The target is a DUF4240 domain-containing protein from Actinomycetes.

Target sequence: MTARETDWWSLLRELDDPEHVQFPKGYRHAEARARFERLVTRLETDFACRSTVDRSVQDASHHGDVVIPGDRTVSGERIYIRISNFGDLAVYSPENLGCYTDAEKSDVLHDEDRRRVESALTDLGYLNVPEDLLSEPYDGRSALASYLLPRYPPSWFIRFFDYL

Starting minibinder sequence: MSKEQKRKRKASKRFLKNSRERKEYLEYRLAKLEAEGKASEERLENIRNTIRKTEKAIAEYEEYLRKN

In silico complex, binder last:
Amino acid sequence: MTARETDWWSLLRELDDPEHVQFPKGYRHAEARARFERLVTRLETDFACRSTVDRSVQDASHHGDVVIPGDRTVSGERIYIRISNFGDLAVYSPENLGCYTDAEKSDVLHDEDRRRVESALTDLGYLNVPEDLLSEPYDGRSALASYLLPRYPPSWFIRFFDYL
Amino acid sequence: MSKEQKRKRKASKRFLKNSRERKEYLEYRLAKLEAEGKASEERLENIRNTIRKTEKAIAEYEEYLRKN
Repeated sequence: MTARETDWWSLLRELDDPEHVQFPKGYRHAEARARFERLVTRLETDFACRSTVDRSVQDASHHGDVVIPGDRTVSGERIYIRISNFGDLAVYSPENLGCYTDAEKSDVLHDEDRRRVESALTDLGYLNVPEDLLSEPYDGRSALASYLLPRYPPSWFIRFFDYL
Repeated sequence: MSKEQKRKRKASKRFLKNSRERKEYLEYRLAKLEAEGKASEERLENIRNTIRKTEKAIAEYEEYLRKN
């Protein structure tokens, strides 16, 4: 892969375990939690803050959430970070997930805020997937397709980052 | 209205649309699981908690738009 472009769809389809919607085969819960806790500690250090953390996620394709308070960011915007159960995937956004396109995030967040989040994710082995990609209708092979109303078809966001 | 306020209003409306759809999905899931009678009480309560969190988020953004 080039330094600027990941073949995201090849990766997402590889991570789309047909037999497991919530956790990949062989998911190591304690190891995943330990890395998530290192992320929380790193972010709290880098932003000099106490974060709000959701450690109680169940029945979901995601592991947990960390929120950096807006009074500790250069932008003045709170930052929402979510970690998937799948493939080291992470997303982040100012304010909340679903508020902004990826292009808008660059306009809202000061470069220093973005650098701090992305550096923390990268150093801990997470992959910051573009949120815009995840809005695409889910066309994979897992049981997720059987979960939803036809009017609101599942998305790739639900596949990796939402309650099931 | 400032550029920043216009941006935040737009983002809030987008979030609300998505969250209302998500709540409808969760309510559908809960009703389906209750009708099938196979889900644990813990599973059902987890969905109910997620619906409550979604309702709280919706209310927060509705209040922002009312005030701004």

All complexes described here are modeled, and the binding outcomes drawn from them are predictions rather than measurements.

The first trial mutates glutamate 24 to aspartate in the binder's first helix and is predicted to impair binding. The glutamate forms a salt bridge with target Arg151 and rests against Tyr152, whereas the aspartate only grazes Arg151. Since the charge is conserved, the likely cause is the shorter side chain's lack of reach. The starting sequence remains the working design.

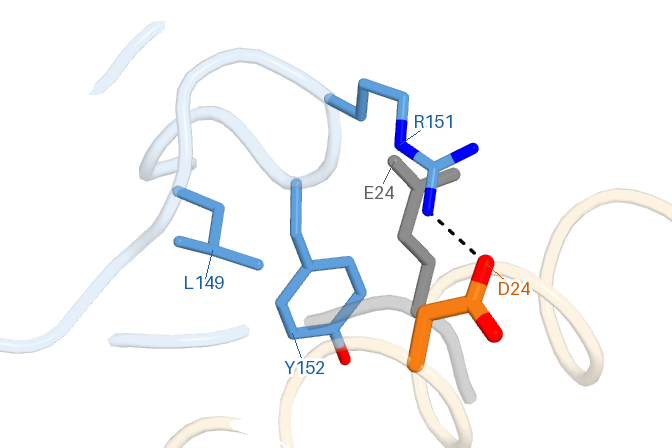
Glutamate 24 to aspartate, with the old side chain in gray, the new in orange, and target Leu149, Arg151 and Tyr152 in blue. The close-ups each come from a single predicted structure, whose polar contacts are dashed; a bond that most other predictions lack is treated as absent in the text.

Changing the neighboring tyrosine 25 to glycine reduces predicted binding. The tyrosine lies against target Tyr147, while glycine, having no side chain, makes only marginal contact with Leu149. Lost packing may contribute, as may glycine's tendency to destabilize helices. The mutation is discarded.

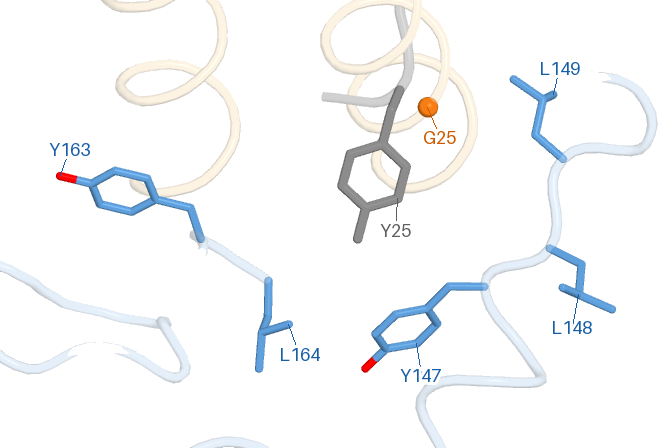
Tyrosine 25 to glycine, with target Tyr147, Leu148, Leu149, Tyr163 and Leu164.

Mutating tyrosine 25 to asparagine is predicted to improve binding. The residue trades its contact with target Tyr147 for one with Tyr152. Elsewhere, binder Asn46 gains packing against target Asp59, and binder Arg22 loses its packing against target Asp162. Taken with the glycine result, this suggests that position 25 benefits from a side chain but does not require a ring. Asn25 enters the working design.

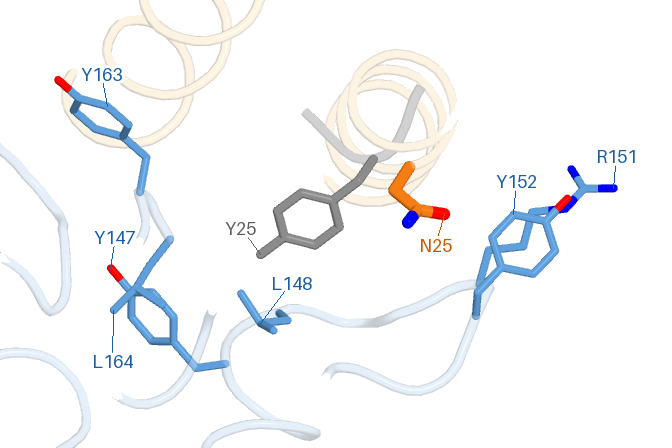
Tyrosine 25 to asparagine, among target residues including Tyr147, Leu148, Arg151 and Tyr152.

Predicted binding is essentially unchanged by mutating arginine 14 to glutamate, earlier in the same helix. The arginine hydrogen-bonds to the backbone of target Cys99 and pairs with Glu104, while the glutamate merely brushes Gly98. The contacts do not explain why this charge reversal costs so little. The working design keeps Arg14.

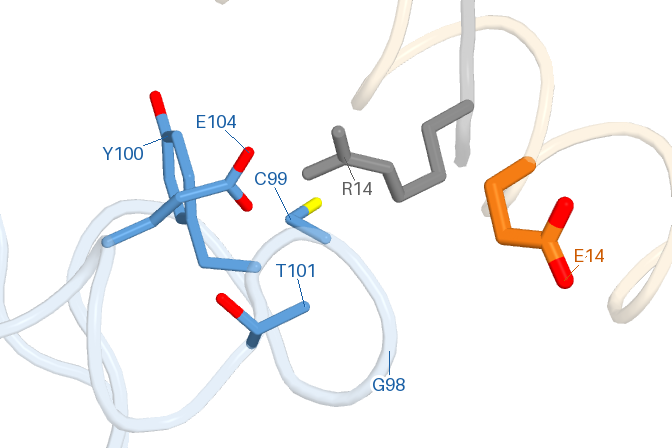
Arginine 14 to glutamate, beside target Gly98, Cys99 and Glu104.

The mutation of alanine 11 to leucine is strongly disfavored by the calculation. This first-helix alanine fits against target Cys99 and Tyr100. Leucine retains only Tyr100, the binder shifts on the target, and binder Asn25, Asn46 and Lys53 lose contacts. The helix probably approaches too closely here to accommodate the larger side chain, and Ala11 is retained.

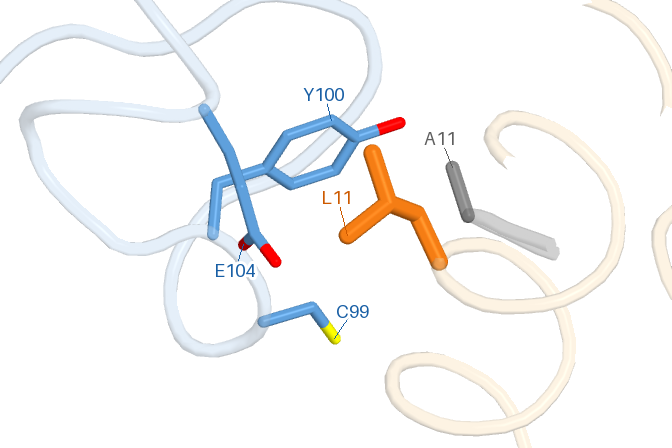
Alanine 11 to leucine, with target Cys99, Tyr100 and Glu104.

With tyrosine 28 to aspartate, further along the first helix, predicted affinity decreases sharply. The tyrosine leans on target Pro150 and Arg151, and the aspartate replaces this packing with a salt bridge to Arg151. The new charge pair apparently cannot compensate for the broad surface of the ring, and the mutation is not adopted.

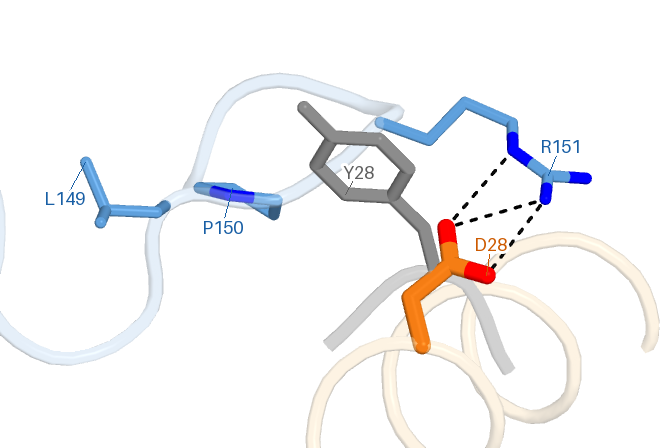
Tyrosine 28 to aspartate, with target Leu149, Pro150 and Arg151.

Changing tyrosine 28 to alanine is predicted to diminish binding greatly. The alanine contacts target Leu149 but gives up Pro150 and Arg151. Because alanine is uncharged and well suited to helices, this result points more directly to the missing ring as the cause. Tyr28 stays.

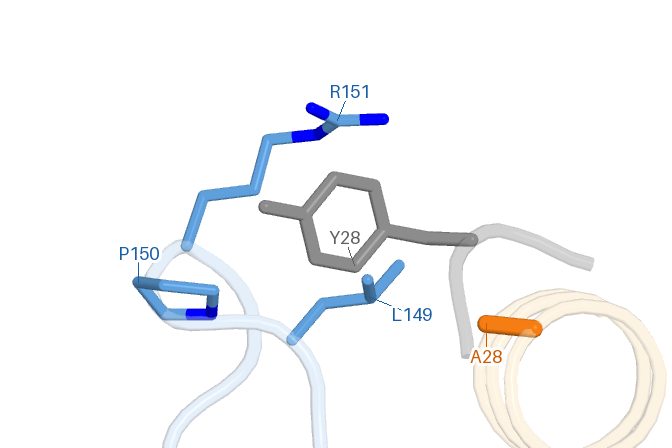
Tyrosine 28 to alanine, beside target Leu149, Pro150 and Arg151.

A trial of glutamate 24 to tryptophan is disfavored by the calculation. In the working design, the glutamate both hydrogen-bonds to target Tyr152 and lies against it. Tryptophan, for all its size, makes only glancing contact with Leu149. Bulk seems no substitute for a well-placed polar group, and Glu24 is kept.

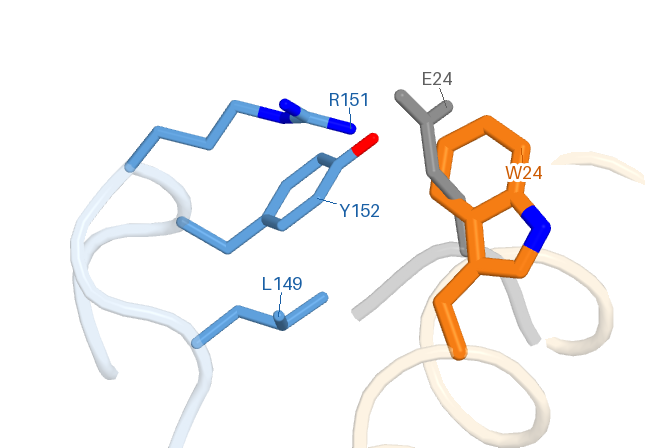
Glutamate 24 to tryptophan, with target Leu149, Arg151 and Tyr152.

Mutating tyrosine 28 to arginine probably reduces predicted binding. The binder adopts a different placement, in which the arginine skims target Glu95 and Asn96 and the former packing against Pro150 and Arg151 is gone. With the whole arrangement altered, the outcome is hard to assign to any single contact. The working design is left as it is.

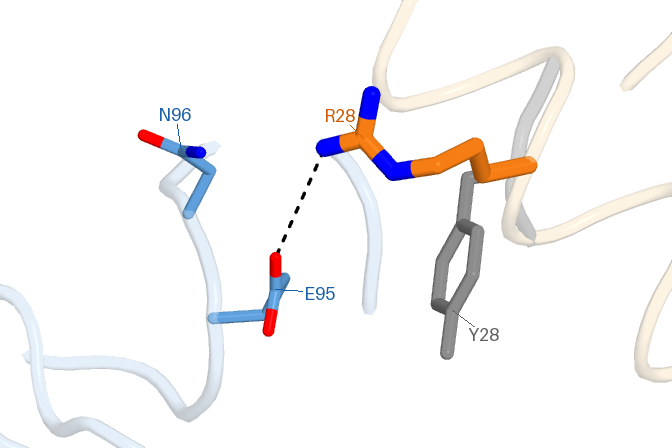
Tyrosine 28 to arginine, with the previous binder superimposed on the new placement near target Glu95 and Asn96.

Near the start of the first helix, arginine 7 to tyrosine leaves predicted affinity about the same. The arginine forms a salt bridge with target Glu77 and lies along Tyr100 and Val108. The tyrosine keeps Val108, settles against Glu104 and Asp107, and hydrogen-bonds to Asp107. The gains plausibly balance the losses, and the mutation is not carried forward.

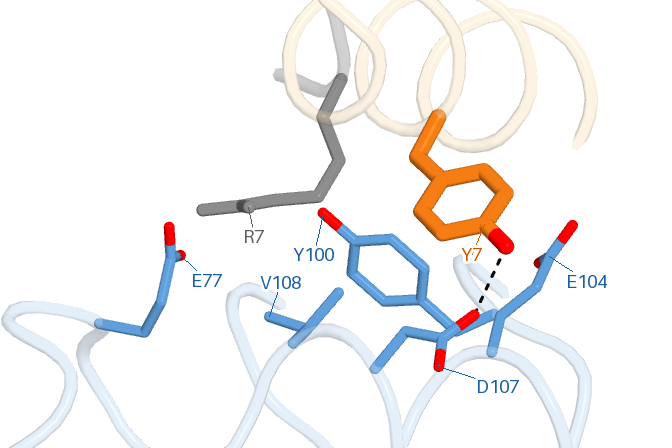
Arginine 7 to tyrosine, with target Glu77, Tyr100, Glu104, Asp107 and Val108.

The change of tyrosine 28 to threonine is predicted to impair binding severely. Like alanine, threonine meets target Leu149 in place of Pro150 and Arg151, and binder Lys53 also loses its hydrogen bond to target Tyr163. A small, beta-branched residue presumably cannot cover the surface that the ring does, and it is also less suited to a helix. Tyr28 again remains.

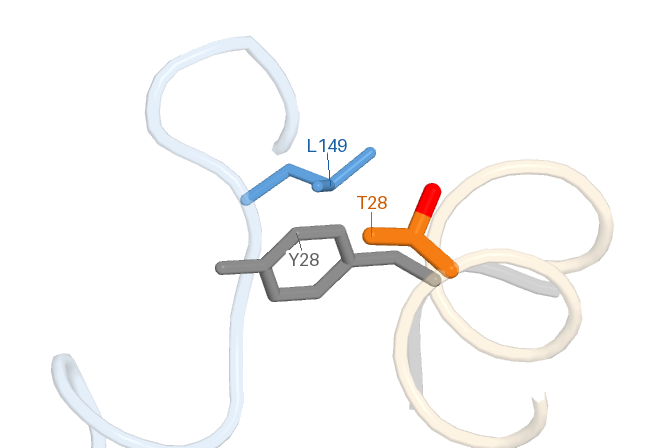
Tyrosine 28 to threonine, with the previous binder superimposed on the new placement near target Leu149.

In the second helix, alanine 57 to lysine is predicted to boost binding. Neither residue makes a persistent contact with the target, and binder Lys10, Asn25 and Asn46 actually lose interactions, so the contacts do not account for the gain. Longer-range attraction to the acidic target is one untested possibility. Lys57 joins Asn25 in the working design.

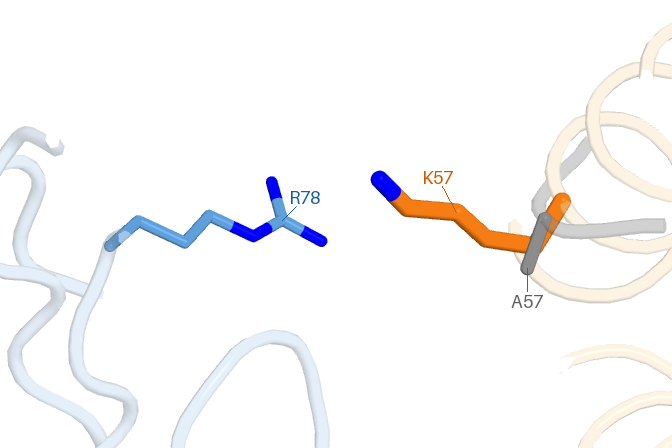
Alanine 57 to lysine, with target Arg78.

The calculation is largely indifferent to mutating tyrosine 61 to aspartate, a helical turn further on. The tyrosine hydrogen-bonds to target Glu95 and Asn96, whereas the aspartate finds no lasting partner. Those bonds may be worth little, or a new one from binder Asn18 to the backbone of target Gly98 may offset them. Tyr61 is retained.

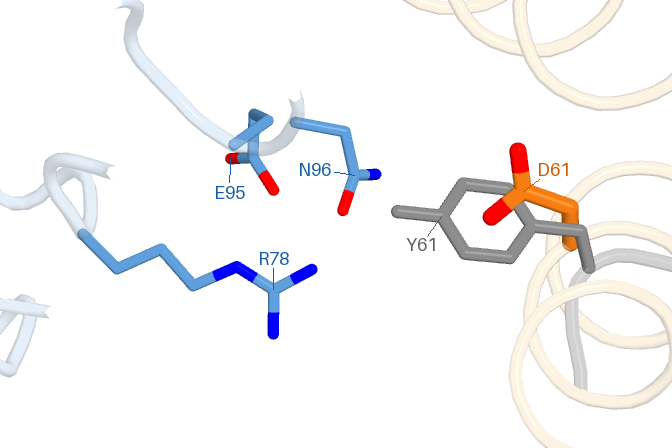
Tyrosine 61 to aspartate, with target Arg78, Glu95 and Asn96.

On changing arginine 7 to histidine, predicted affinity decreases. The arginine spans target Tyr100 and Val108, but histidine reaches only Val108. Tyrosine at this position also gives up Tyr100 yet finds other partners, so histidine's deficit may be that it gains nothing in return. Arg7 stays.

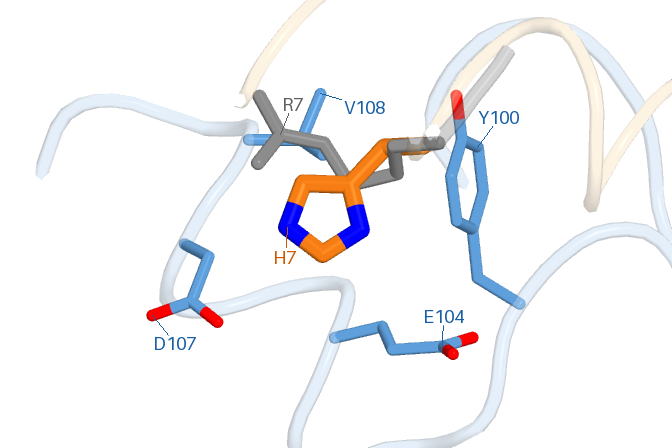
Arginine 7 to histidine, with target Tyr100, Glu104, Asp107 and Val108.

Tyrosine 28 to alanine, repeated with Lys57 present, is again predicted to diminish binding, though less drastically. The ring now lies across target Tyr147, Leu148 and Leu149, and alanine sustains none of these contacts. Binder Arg29 also loses its hold on target Tyr147. The ring thus appears to matter even as its modeled partners change, and it is kept.

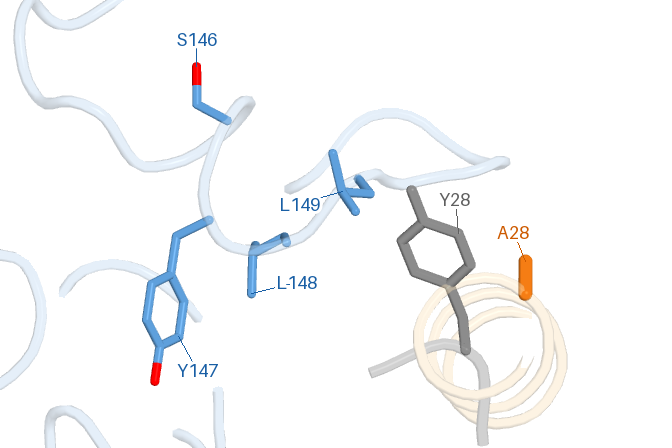
Tyrosine 28 to alanine, with target Ser146, Tyr147, Leu148 and Leu149.

With glutamate 24 to arginine, predicted binding is greatly reduced. The glutamate now combines a salt bridge to target Arg151 with hydrogen bonding and packing at Tyr152, while the arginine only brushes Leu149 and Tyr152. Bringing a positive charge near Arg151 likely adds repulsion to these losses, which would fit a larger penalty than aspartate or tryptophan incurs. The mutation is discarded.

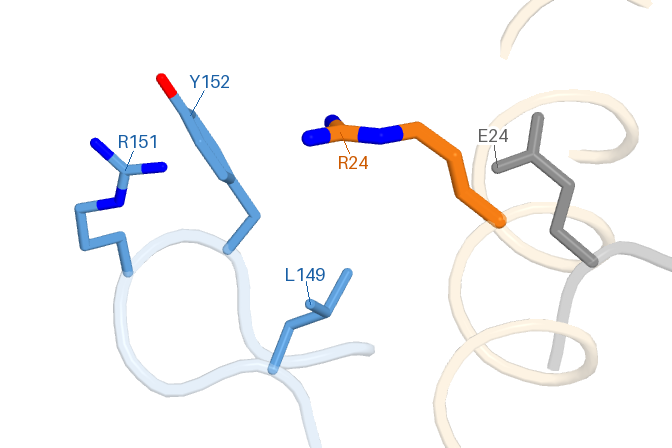
Glutamate 24 to arginine, with target Leu149, Arg151 and Tyr152.

The second-helix mutation of asparagine 46 to aspartate is disfavored by the calculation. Asparagine sits against target Gln58 and hydrogen-bonds to it, but the similarly shaped aspartate scarcely engages it. The cause may be the loss of the amide's hydrogen-bond donor, or a negative charge placed near target Asp59. Asn46 remains.

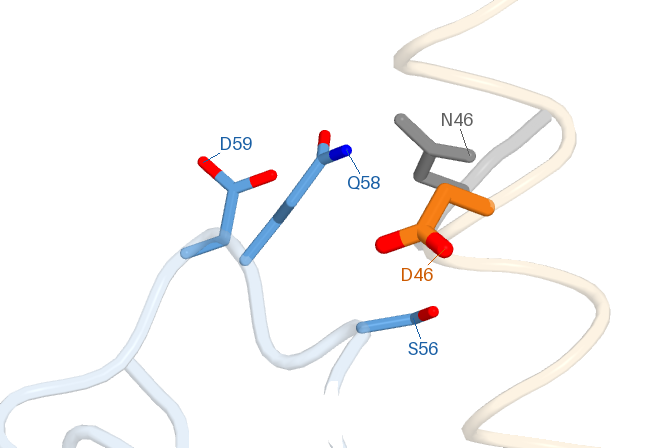
Asparagine 46 to aspartate, with target Ser56, Gln58 and Asp59.

Mutating arginine 14 to histidine is predicted to impair binding. The hydrogen bond to the backbone of target Cys99 and the salt bridge with Glu104 give way to packing and a backbone hydrogen bond at Gly98. Glutamate forfeits the same interactions without a clear penalty, so their loss alone does not explain this result. Arg14 is kept.

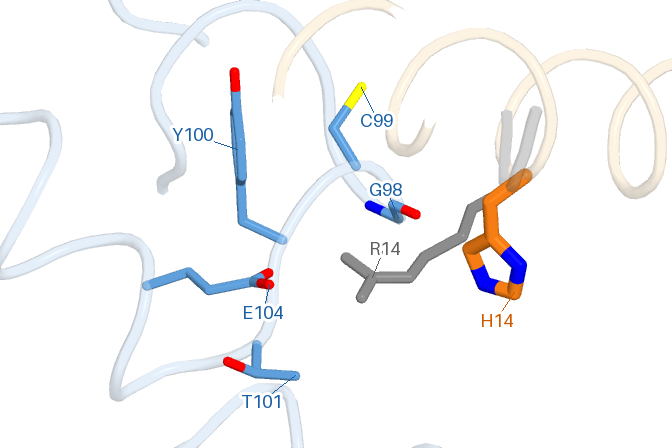
Arginine 14 to histidine, beside target Gly98, Cys99 and Glu104.

The best design overall carries tyrosine 25 to asparagine and alanine 57 to lysine. Its predicted binding is greatly improved over the starting design, and its interface is modeled with confidence.

Final sequence: MSKEQKRKRKASKRFLKNSRERKENLEYRLAKLEAEGKASEERLENIRNTIRKTEKKIAEYEEYLRKN

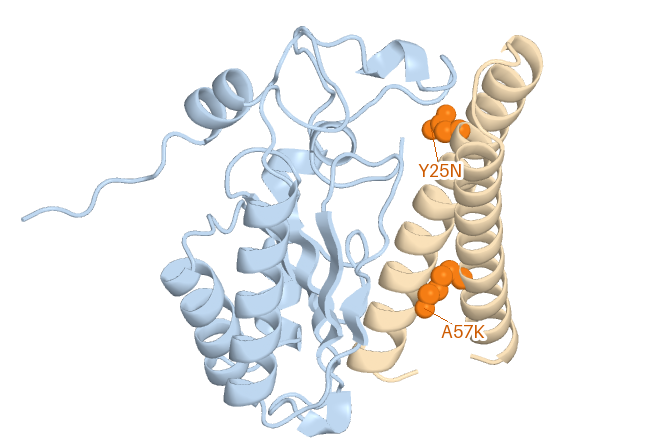
The final complex, with the target in pale blue, the binder in pale orange, and the side chains of Asn25 and Lys57 as orange spheres.

The predictions favor a binder whose first helix engages both the target segment from Tyr147 to Tyr152 and the loop around Cys99 and Tyr100. At the former, binder position 28 is best served by tyrosine's broad ring, and position 24 by glutamate, which has the charge and reach to meet target Arg151 and Tyr152. At binder position 25, the compact, polar asparagine is preferred to tyrosine, and both to glycine. Against the loop, binder position 11 appears to need a small residue such as alanine, while position 7 accepts the extended side chain of arginine or tyrosine. On the second helix, the predictions favor a neutral amide at position 46, facing target Gln58, and lysine at 57, despite its lack of a stable contact.

The binder substitutions most strongly disfavored are small residues at 28, a positive charge at 24 and added bulk at 11. Aspartate or tryptophan at 24, histidine at 7 or 14, aspartate at 46 and probably arginine at 28 are also predicted to cost affinity. By contrast, glutamate at 14 and aspartate at 61 are tolerated, so not every modeled salt bridge or hydrogen bond to this target needs preserving.